A binder for this site on the chemotaxis protein CheX from Nocardioides has to cover nonpolar side chains that lie right beside acidic groups and exposed backbone. Burying the former is favorable, but the latter need new partners for any water they lose.

Target sequence: MHPTTHPAIHVAPGAGDVMAMVNEVWSTFVDAAPLFPTSPIEADRSRSAQVRVTGAWSGMVTLEVSEVAARAVTRHMLAMSEITPEDVTDAIGELVNMIGGNVKSLMPEPSILSLPMVAAGHIAVPSEATEVTRLDLLWHDEPLILRIHSLENDTRSTP

Starting minibinder, 63 residues: MKEEEKEELEEMEEEFFEIVDKWEEYIKKFPGDPSNPFSRKFFMKIVRRHRKRLEELKREIDR

The predicted pose of the binder on its target:
């Protein structure tokens, strides 16, 4: 059986591979307590971070967490109880940077990983971007949503 | 007393080195993008904050 899909020239990472990678990052840097898949969820009052991968494969990795989870993640990553809003920005940015770097490693090379962008609430994606992976997760009953979008046919060369 | 303070310092130093070892092991195992300095900068924030706490405790003990 040869399924043929030609609307894009990229391969998207598999959801299982993404989940395994997120679990590895999480258990190493955040907490041994597991992430649990859940049905689609919305984070009310959230913090988001995003990185771009540009190259042979181009896309975006976006992590959105509730503000409660963002603060708790930050305390765990720093191993400190007292944290600042800047610490939250840095920690959530680092998480998406690590996840984005691992996503980049799953995709065709060469490519470049951007610096993370962090914002309160949602970070919008371009309308031409295609969501290829979505994980809805709970950690200590707080929502985390990971999205991966593909930016297909990002070719610039017409010498 | 002074013995209790020395024990607290030793515990905090052990926690610090455990944190350092955990992050170093991760970077070796799953380097993400080793050309990206962001992870190293965040790790150094952790190191500086914990070293500062250790130095503050040492000064309190020496008073």
């Amino acid at each position: 059986m040869h399924p043929t899909t030609h609307p894009a020239i990229h391969v998207a990472p598999g959801a299982g591979d993404v989940m395994a990678m997120v679990n590895e990052v999480w258990s190493t840097f955040v907490d041994a307590a597991p992430l649990f898949p859940t049905s689609p969820i919305e984070a009310d009052r959230s913090r988001s971070a995003q990185v771009r991968v540009t190259g042979a494969w181009s896309g975006m990795v976006t992590l959105e967490v509730s503000e409660v989870a963002a603060r708790a993640v930050t305390r765990h990553m720093l191993a400190m109880s007292e944290i600042t809003p800047e610490d939250v920005t840095d920690a959530i940015g680092e998480l998406v940077n690590m996840i984005g770097g691992n996503v980049k490693s799953l995709m065709p090379e060469p490519s470049i990983l951007s610096l993370p962008m962090v914002a309160a609430g949602h970070i919008a994606v371009p309308s031409e971007a295609t969501e290829v992976t979505r994980l809805d997760l709970l950690w200590h009953d707080e929502p985390l949503i990971l999205r991966i979008h593909s930016l297909e046919n990002d070719t610039r060369s017409t010498p | 007393m002074k013995e209790e303070e020395k024990e607290e310092l030793e515990e905090m130093e052990e926690e610090f080195f455990e944190i350092v070892d955990k992050w170093e092991e991760y970077i070796k195992k799953f380097p993400g993008d080793p050309s990206n300095p962001f992870s190293r900068k965040f790790f150094m924030k952790i190191v500086r904050r914990h070293r500062k706490r250790l130095e503050e405790l040492k000064r309190e003990i020496d008073r």

All structures and binding outcomes here are computed predictions, with no measurements behind them.

At the start, Trp23 and Tyr26 on binder helix 1 rest against target Phe29, and Asn36 in the following loop hydrogen-bonds to target Asn97. Helix 2 sets Phe38 and Phe42 against the target helix bearing Glu94, while its Lys45 and Arg49 pair with target Asp87. Each round modifies the baseline, meaning the best design so far.

Round 1 makes Phe30His/Arg49Lys, and compared with the baseline this binder shows a gain in predicted affinity. Lys49 keeps arginine's salt bridge to target Asp87 and its contact with Met80, and also packs against Leu78 and Asp87. The shorter cation may fit this mixed patch better, though the changes are not tested separately. Loop position 30 has no lasting contact either way. Elsewhere, binder Ile19 reaches target Leu78, and binder Asn36 bonds to the target's Leu113 backbone. Both changes are carried forward.

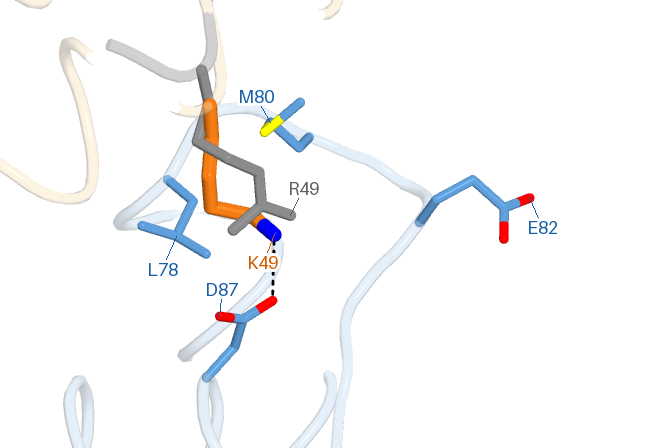
Arg49Lys beside target Leu78, Met80 and Asp87, with the old side chain gray, the new one orange and target residues blue. The close-ups each come from a single predicted structure, whose polar contacts are dashed; only those that persist from model to model count as bonds in the text.

In round 2, the predicted binding outcome for Asn36Met/Phe38His is a loss. Asn36 hydrogen-bonds to target Asn97 and the backbone of Leu113 and Ser114, whereas methionine lacks the amide and finds no stable partner. His38 gains a hydrogen bond to target Glu94 but gives up phenylalanine's packing against Gly93 and Leu115. The new bond apparently cannot repay these losses, and the baseline stands.

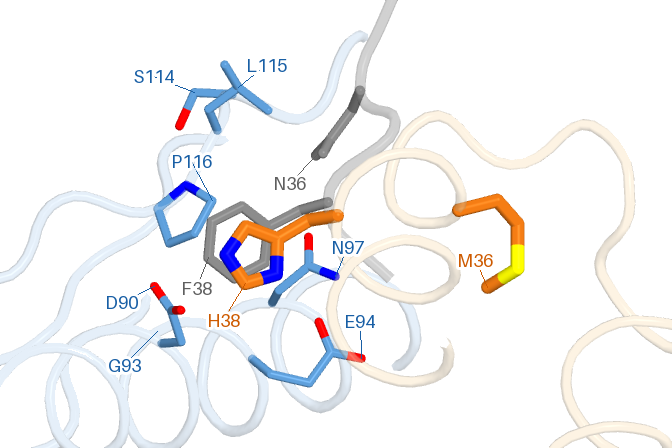
Asn36Met/Phe38His near target Glu94, Asn97, Ser114 and Leu115.

Round 3 tries Asp33Asn/Lys49Ile, which is predicted to be strongly detrimental to binding. Ile49 still lies against target Leu78 and Met80 but cannot form the salt bridge to Asp87, a plausible cost. Loop residue 33 only grazes the target in either form, and binder Asn36 loses its bond to target Leu113. Neither change is kept.

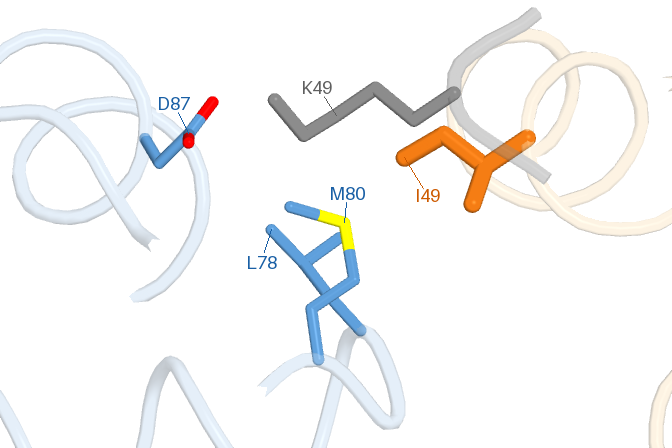
Lys49Ile with target Leu78, Met80 and Asp87.

Round 4, Ile19Met/His50Met, is a large regression in computed binding. Met19 on helix 1 keeps contact with target Leu78 and adds Ala79. On helix 2, Met50 loses everything histidine supplied: a hydrogen bond to the target's Leu78 backbone and packing against Ala79 and Met80. Losing that polar anchor is a likely explanation, and the pair is dropped.

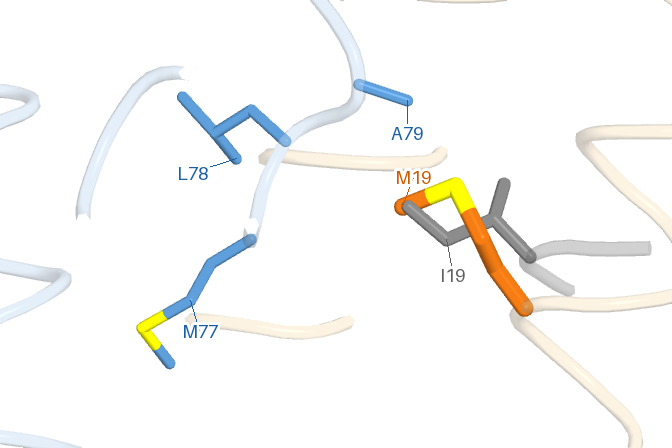
Ile19Met next to target Met77, Leu78 and Ala79.

For round 5, the modeled complex suggests that His30Asn/Ser39Thr tightens binding. Thr39 on helix 2 retains serine's hydrogen bonds to target Glu94 and Asn97 and adds packing against Glu94. Its extra methyl group may fill space while leaving the hydroxyl in place. Position 30 still makes no regular contact, although an indirect contribution is possible. This design becomes the baseline.

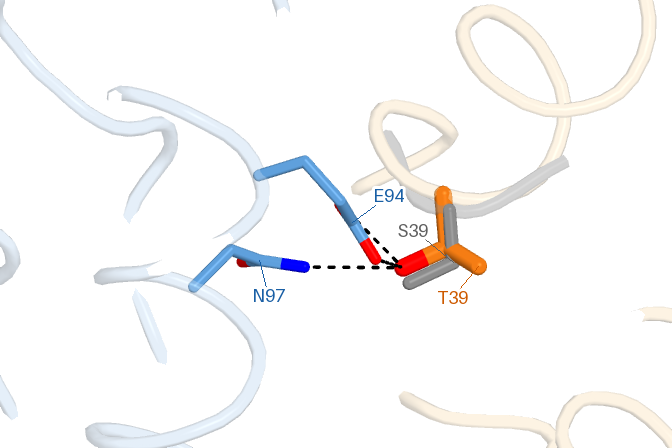
Ser39Thr with target Glu94 and Asn97.

In round 6, the binder carrying Glu15Leu/Phe38Met shows essentially no change in predicted affinity. Leu15 on helix 1 turns a glancing approach to target Ala79 into packing. Met38 keeps target Gly93, Glu94 and Pro116, exchanging Leu115 for Asp90 and Asn97. A flexible nonpolar chain seems able to stand in for the ring here, but the baseline is unchanged.

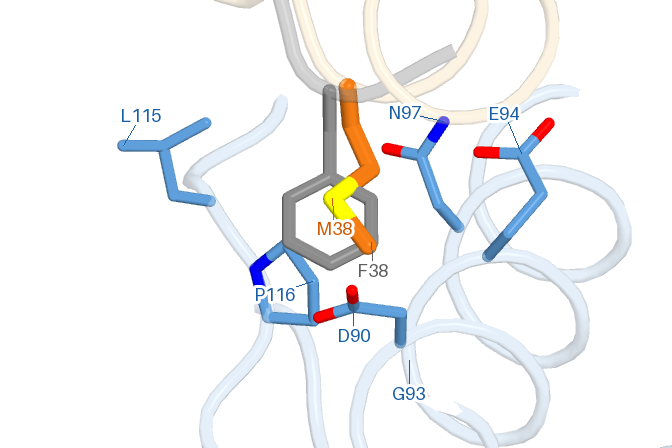
Phe38Met among target Asp90, Gly93, Glu94, Asn97, Leu115 and Pro116.

For Phe42His/Lys49Asn in round 7, the computed outcome is a heavy loss. In the baseline, Phe42 sits among target Met77, Leu78, Asp90, Ala91 and Glu94, and Lys49 pairs with target Asp87. The variant cannot be placed reliably, so its contacts are unknown. Removing a hydrophobic ring and a positive charge together may leave helix 2 too little grip. Both changes are discarded.

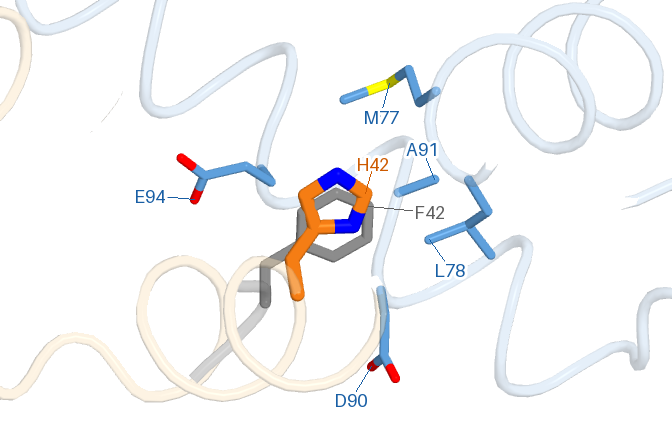
Phe42His with target Met77, Leu78, Asp90, Ala91 and Glu94.

Round 8 brings Lys22Ile/Lys28Ala, which is about neutral for predicted binding. Both positions are on helix 1. Ile22 keeps contact with target Phe29 but loses lysine's packing and backbone hydrogen bond at target Thr28, suggesting that this bond is dispensable. Binder position 28 stays out of the interface. The baseline remains.

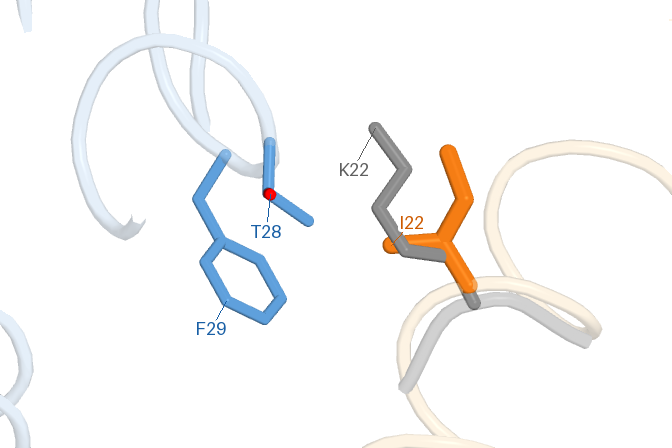
Lys22Ile beside target Thr28 and Phe29.

Round 9, Met1Ser/Met12Glu, leaves expected binding about where it is. Neither the binder's N-terminus nor position 12 on helix 1 holds on to the target before or after, which fits the outcome. The changes are not adopted.

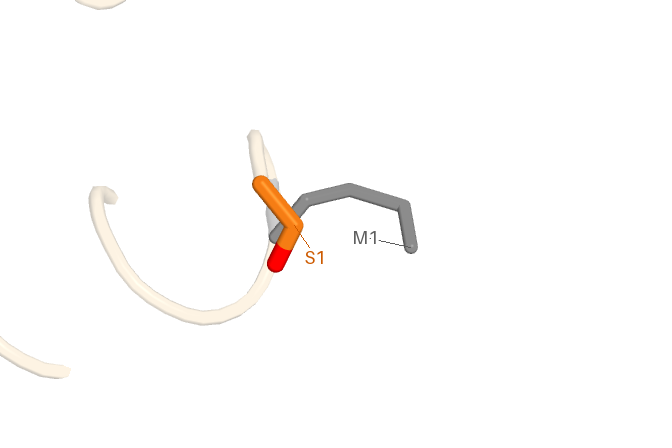
Met1Ser, with no target residue near enough to draw.

In round 10, the model suggests that Thr39Ser/Phe42Leu greatly loosens binding. Ser39 keeps its hydrogen bonds but no longer packs against target Glu94. Leu42 touches target Asp90 and Glu94 yet loses Met77, Leu78 and Ala91. Hydrophobicity alone therefore seems insufficient at position 42 without the ring's reach, though the serine may share the blame. The pair is set aside.

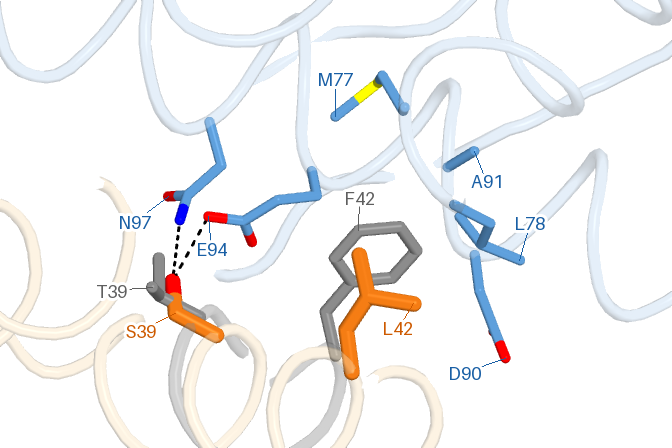
Thr39Ser/Phe42Leu facing target Met77, Leu78, Ala91, Glu94 and Asn97.

With Lys22Glu/Asn36Asp in round 11, the binder shows lower predicted affinity than the baseline. Glu22 merely brushes target Thr28 and Phe29, and Asp36 loses the whole hydrogen-bond network of asparagine. Aspartate has nearly the same shape, but its side chain is charged and cannot donate a hydrogen bond, which probably suits the target backbone poorly. Neither change goes forward.

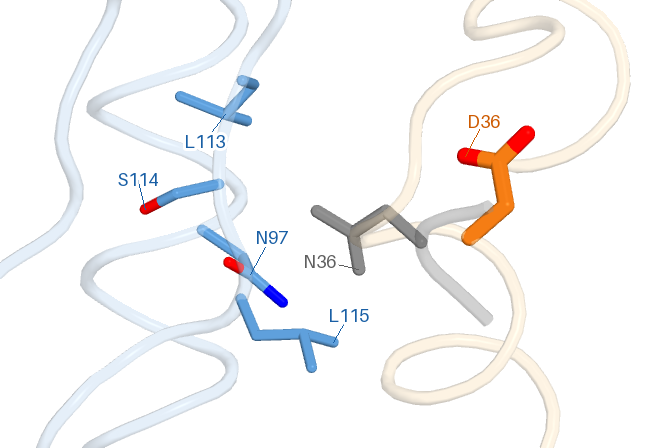
Asn36Asp near target Asn97, Leu113, Ser114 and Leu115.

The predicted outcome for Trp23Phe/Asn36Ala in round 12 is a large loss. Trp23 spans target Phe29, Met77, Glu94 and Met98, while the smaller phenylalanine reaches only Phe29. Ala36 has no polar side chain and retains none of asparagine's contacts. Two separate attachments appear to weaken at once, and the baseline holds.

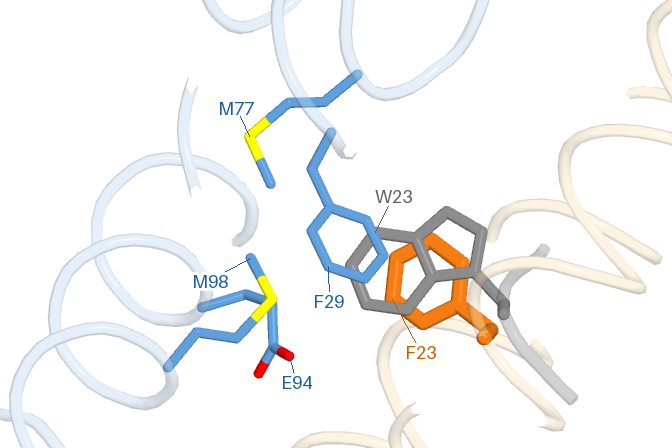
Trp23Phe among target Phe29, Met77, Glu94 and Met98.

Round 13 tests Ile19Met/Asn36Ser, which is detrimental to modeled binding. Met19 shifts from target Leu78 to Ala79. Ser36 is polar but makes no persistent contact, perhaps because it is too short to bridge asparagine's partners. A new salt bridge between binder Asp33 and target Lys104 does not rescue the variant, which is dropped.

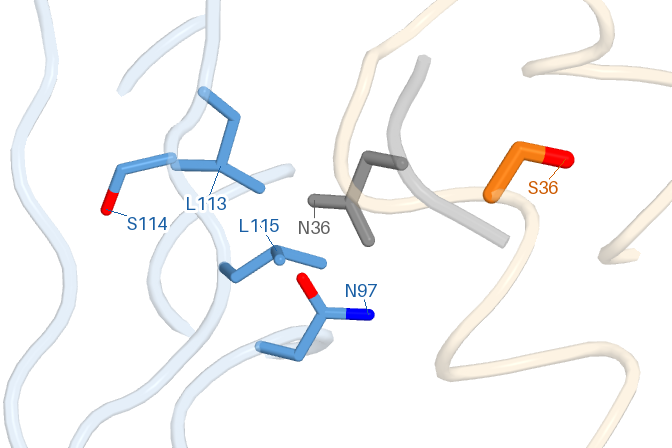
Asn36Ser with target Asn97, Leu113, Ser114 and Leu115.

Round 14, Ser35Lys/Phe38Tyr, is a steep predicted regression. In the baseline, loop residue Ser35 has no regular partner, and Phe38 nestles against target Gly93, Glu94, Leu115 and Pro116. Tyrosine's hydroxyl might be hard to accommodate there, but the variant has no dependable bound arrangement, so contacts cannot settle the cause. It is not kept.

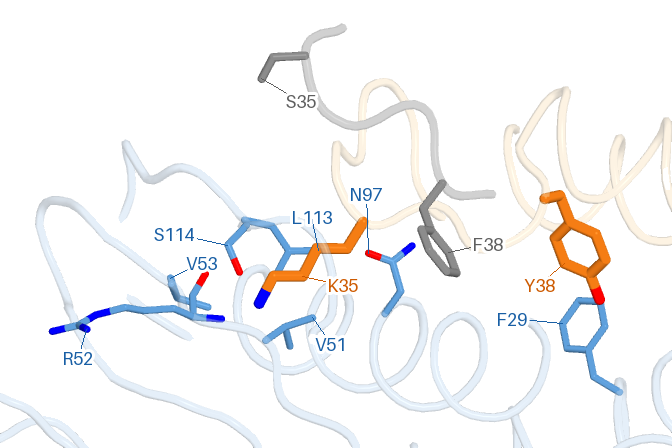
Ser35Lys/Phe38Tyr laid onto the baseline's pose, with target residues including Phe29, Asn97, Leu113 and Ser114.

In round 15, the modeled complex suggests that Phe42Trp/His50Tyr loosens binding sharply. Local contacts do not explain this: Trp42 meets the same target residues as phenylalanine, and Tyr50 bonds to the target backbone at both Leu78 and Ala79. However, binder Ile19 leaves target Leu78, and binder Asn36 loses its backbone bonds. The bulkier rings may shift the whole binder. The baseline stays.

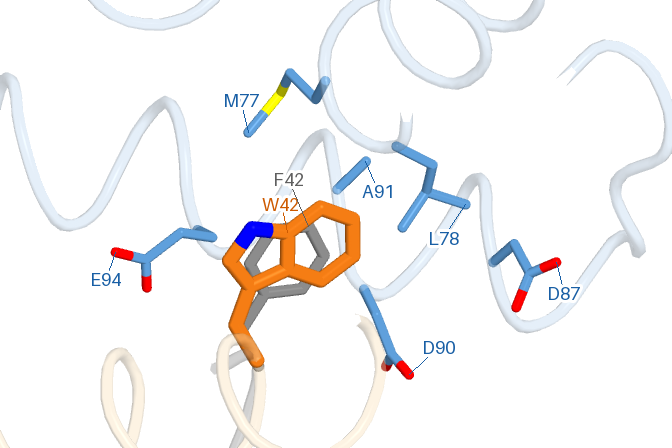
Phe42Trp surrounded by target Met77, Leu78, Asp90, Ala91 and Glu94.

Round 16 introduces Lys22Tyr/Tyr26Trp, and this binder shows a large drop in predicted affinity. Tyr22 retains only packing against target Thr28, while Trp26 keeps target Phe29 but loses Met98. Binder Ile19 again loses its contact and Asn36 its backbone bonds, so added bulk on helix 1 may also disturb the fit. Both changes are left behind.

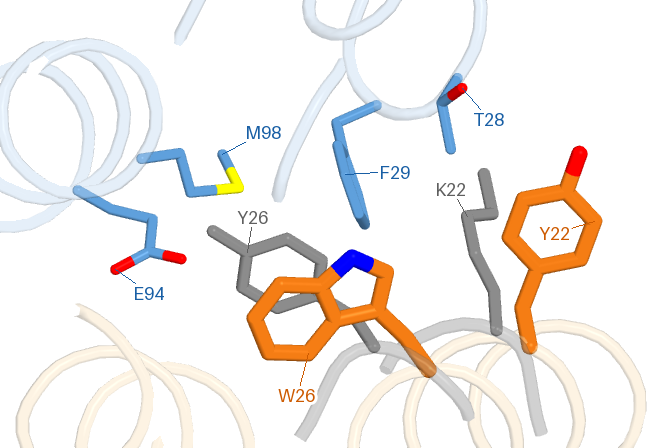
Lys22Tyr/Tyr26Trp near target Thr28, Phe29, Glu94 and Met98.

For Lys22Glu/Arg53Gly in round 17, the computed binding outcome is a major loss. Glu22 again hardly reaches target Thr28 and Phe29. Gly53 removes the side chain that rested against target Met80, and glycine may also destabilize helix 2. The share of each change is unresolved, and neither is retained.

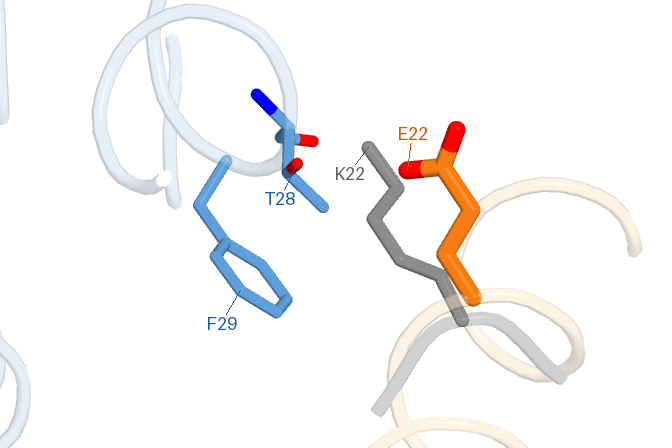
Lys22Glu beside target Thr28 and Phe29.

Round 18 makes Pro37Asn/Thr39Pro, which is expected to be detrimental to binding. Position 37, at the start of helix 2, only skims target Leu115 either way. Pro39 still packs against target Glu94 but has no hydroxyl, and the hydrogen bonds to Glu94 and Asn97 disappear. Their absence probably contributes to the decline, and the baseline is kept.

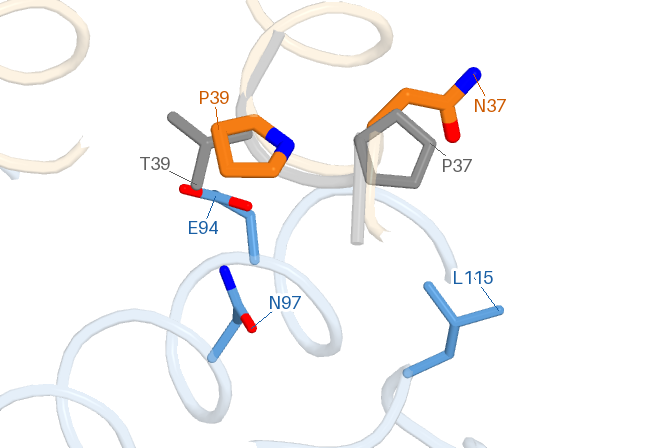
Pro37Asn/Thr39Pro with target Glu94, Asn97 and Leu115.

The best design overall comes from round 5. It differs from the start by Phe30Asn/Ser39Thr/Arg49Lys and is predicted to bind far better, with a confidently modeled interface.

Final sequence: MKEEEKEELEEMEEEFFEIVDKWEEYIKKNPGDPSNPFTRKFFMKIVRKHRKRLEELKREIDR

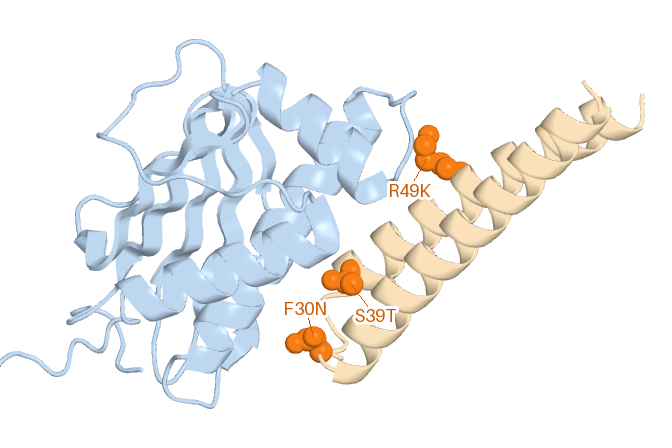
The final complex, with the target pale blue, the binder pale orange and side chains that differ from the start as orange spheres.

The predictions favor closely fitted nonpolar side chains bordered by well-placed polar ones, though the changes come in pairs and individual roles remain inferences. At the center, binder Phe42 fits between target Met77, Leu78 and Ala91, binder Trp23 and Tyr26 cover target Phe29 and Met98, and binder Ile19 and Ile46 meet target Leu78. Position 38 suits a nonpolar residue, either phenylalanine or apparently methionine. Position 22 accepts lysine or isoleucine against target Phe29.

Around that center, the models prefer the Asn36 amide for target Asn97 and the Leu113 and Ser114 backbone, and a hydroxyl at position 39, preferably threonine, for target Glu94 and Asn97. Binder Lys45 and Lys49 supply positive charge to the target's Asp87 and Asp90 patch. Binder His50 bonds to the target's Leu78 backbone, and binder Arg53 covers target Met80.

The predictions disfavor variants that replace Asn36, shrink the rings at 23 or 42, or enlarge those at 26, 42 or 50. The same goes for variants with histidine or tyrosine at 38, glutamate at 22, proline at 39, a neutral residue at 49, methionine at 50 or glycine at 53.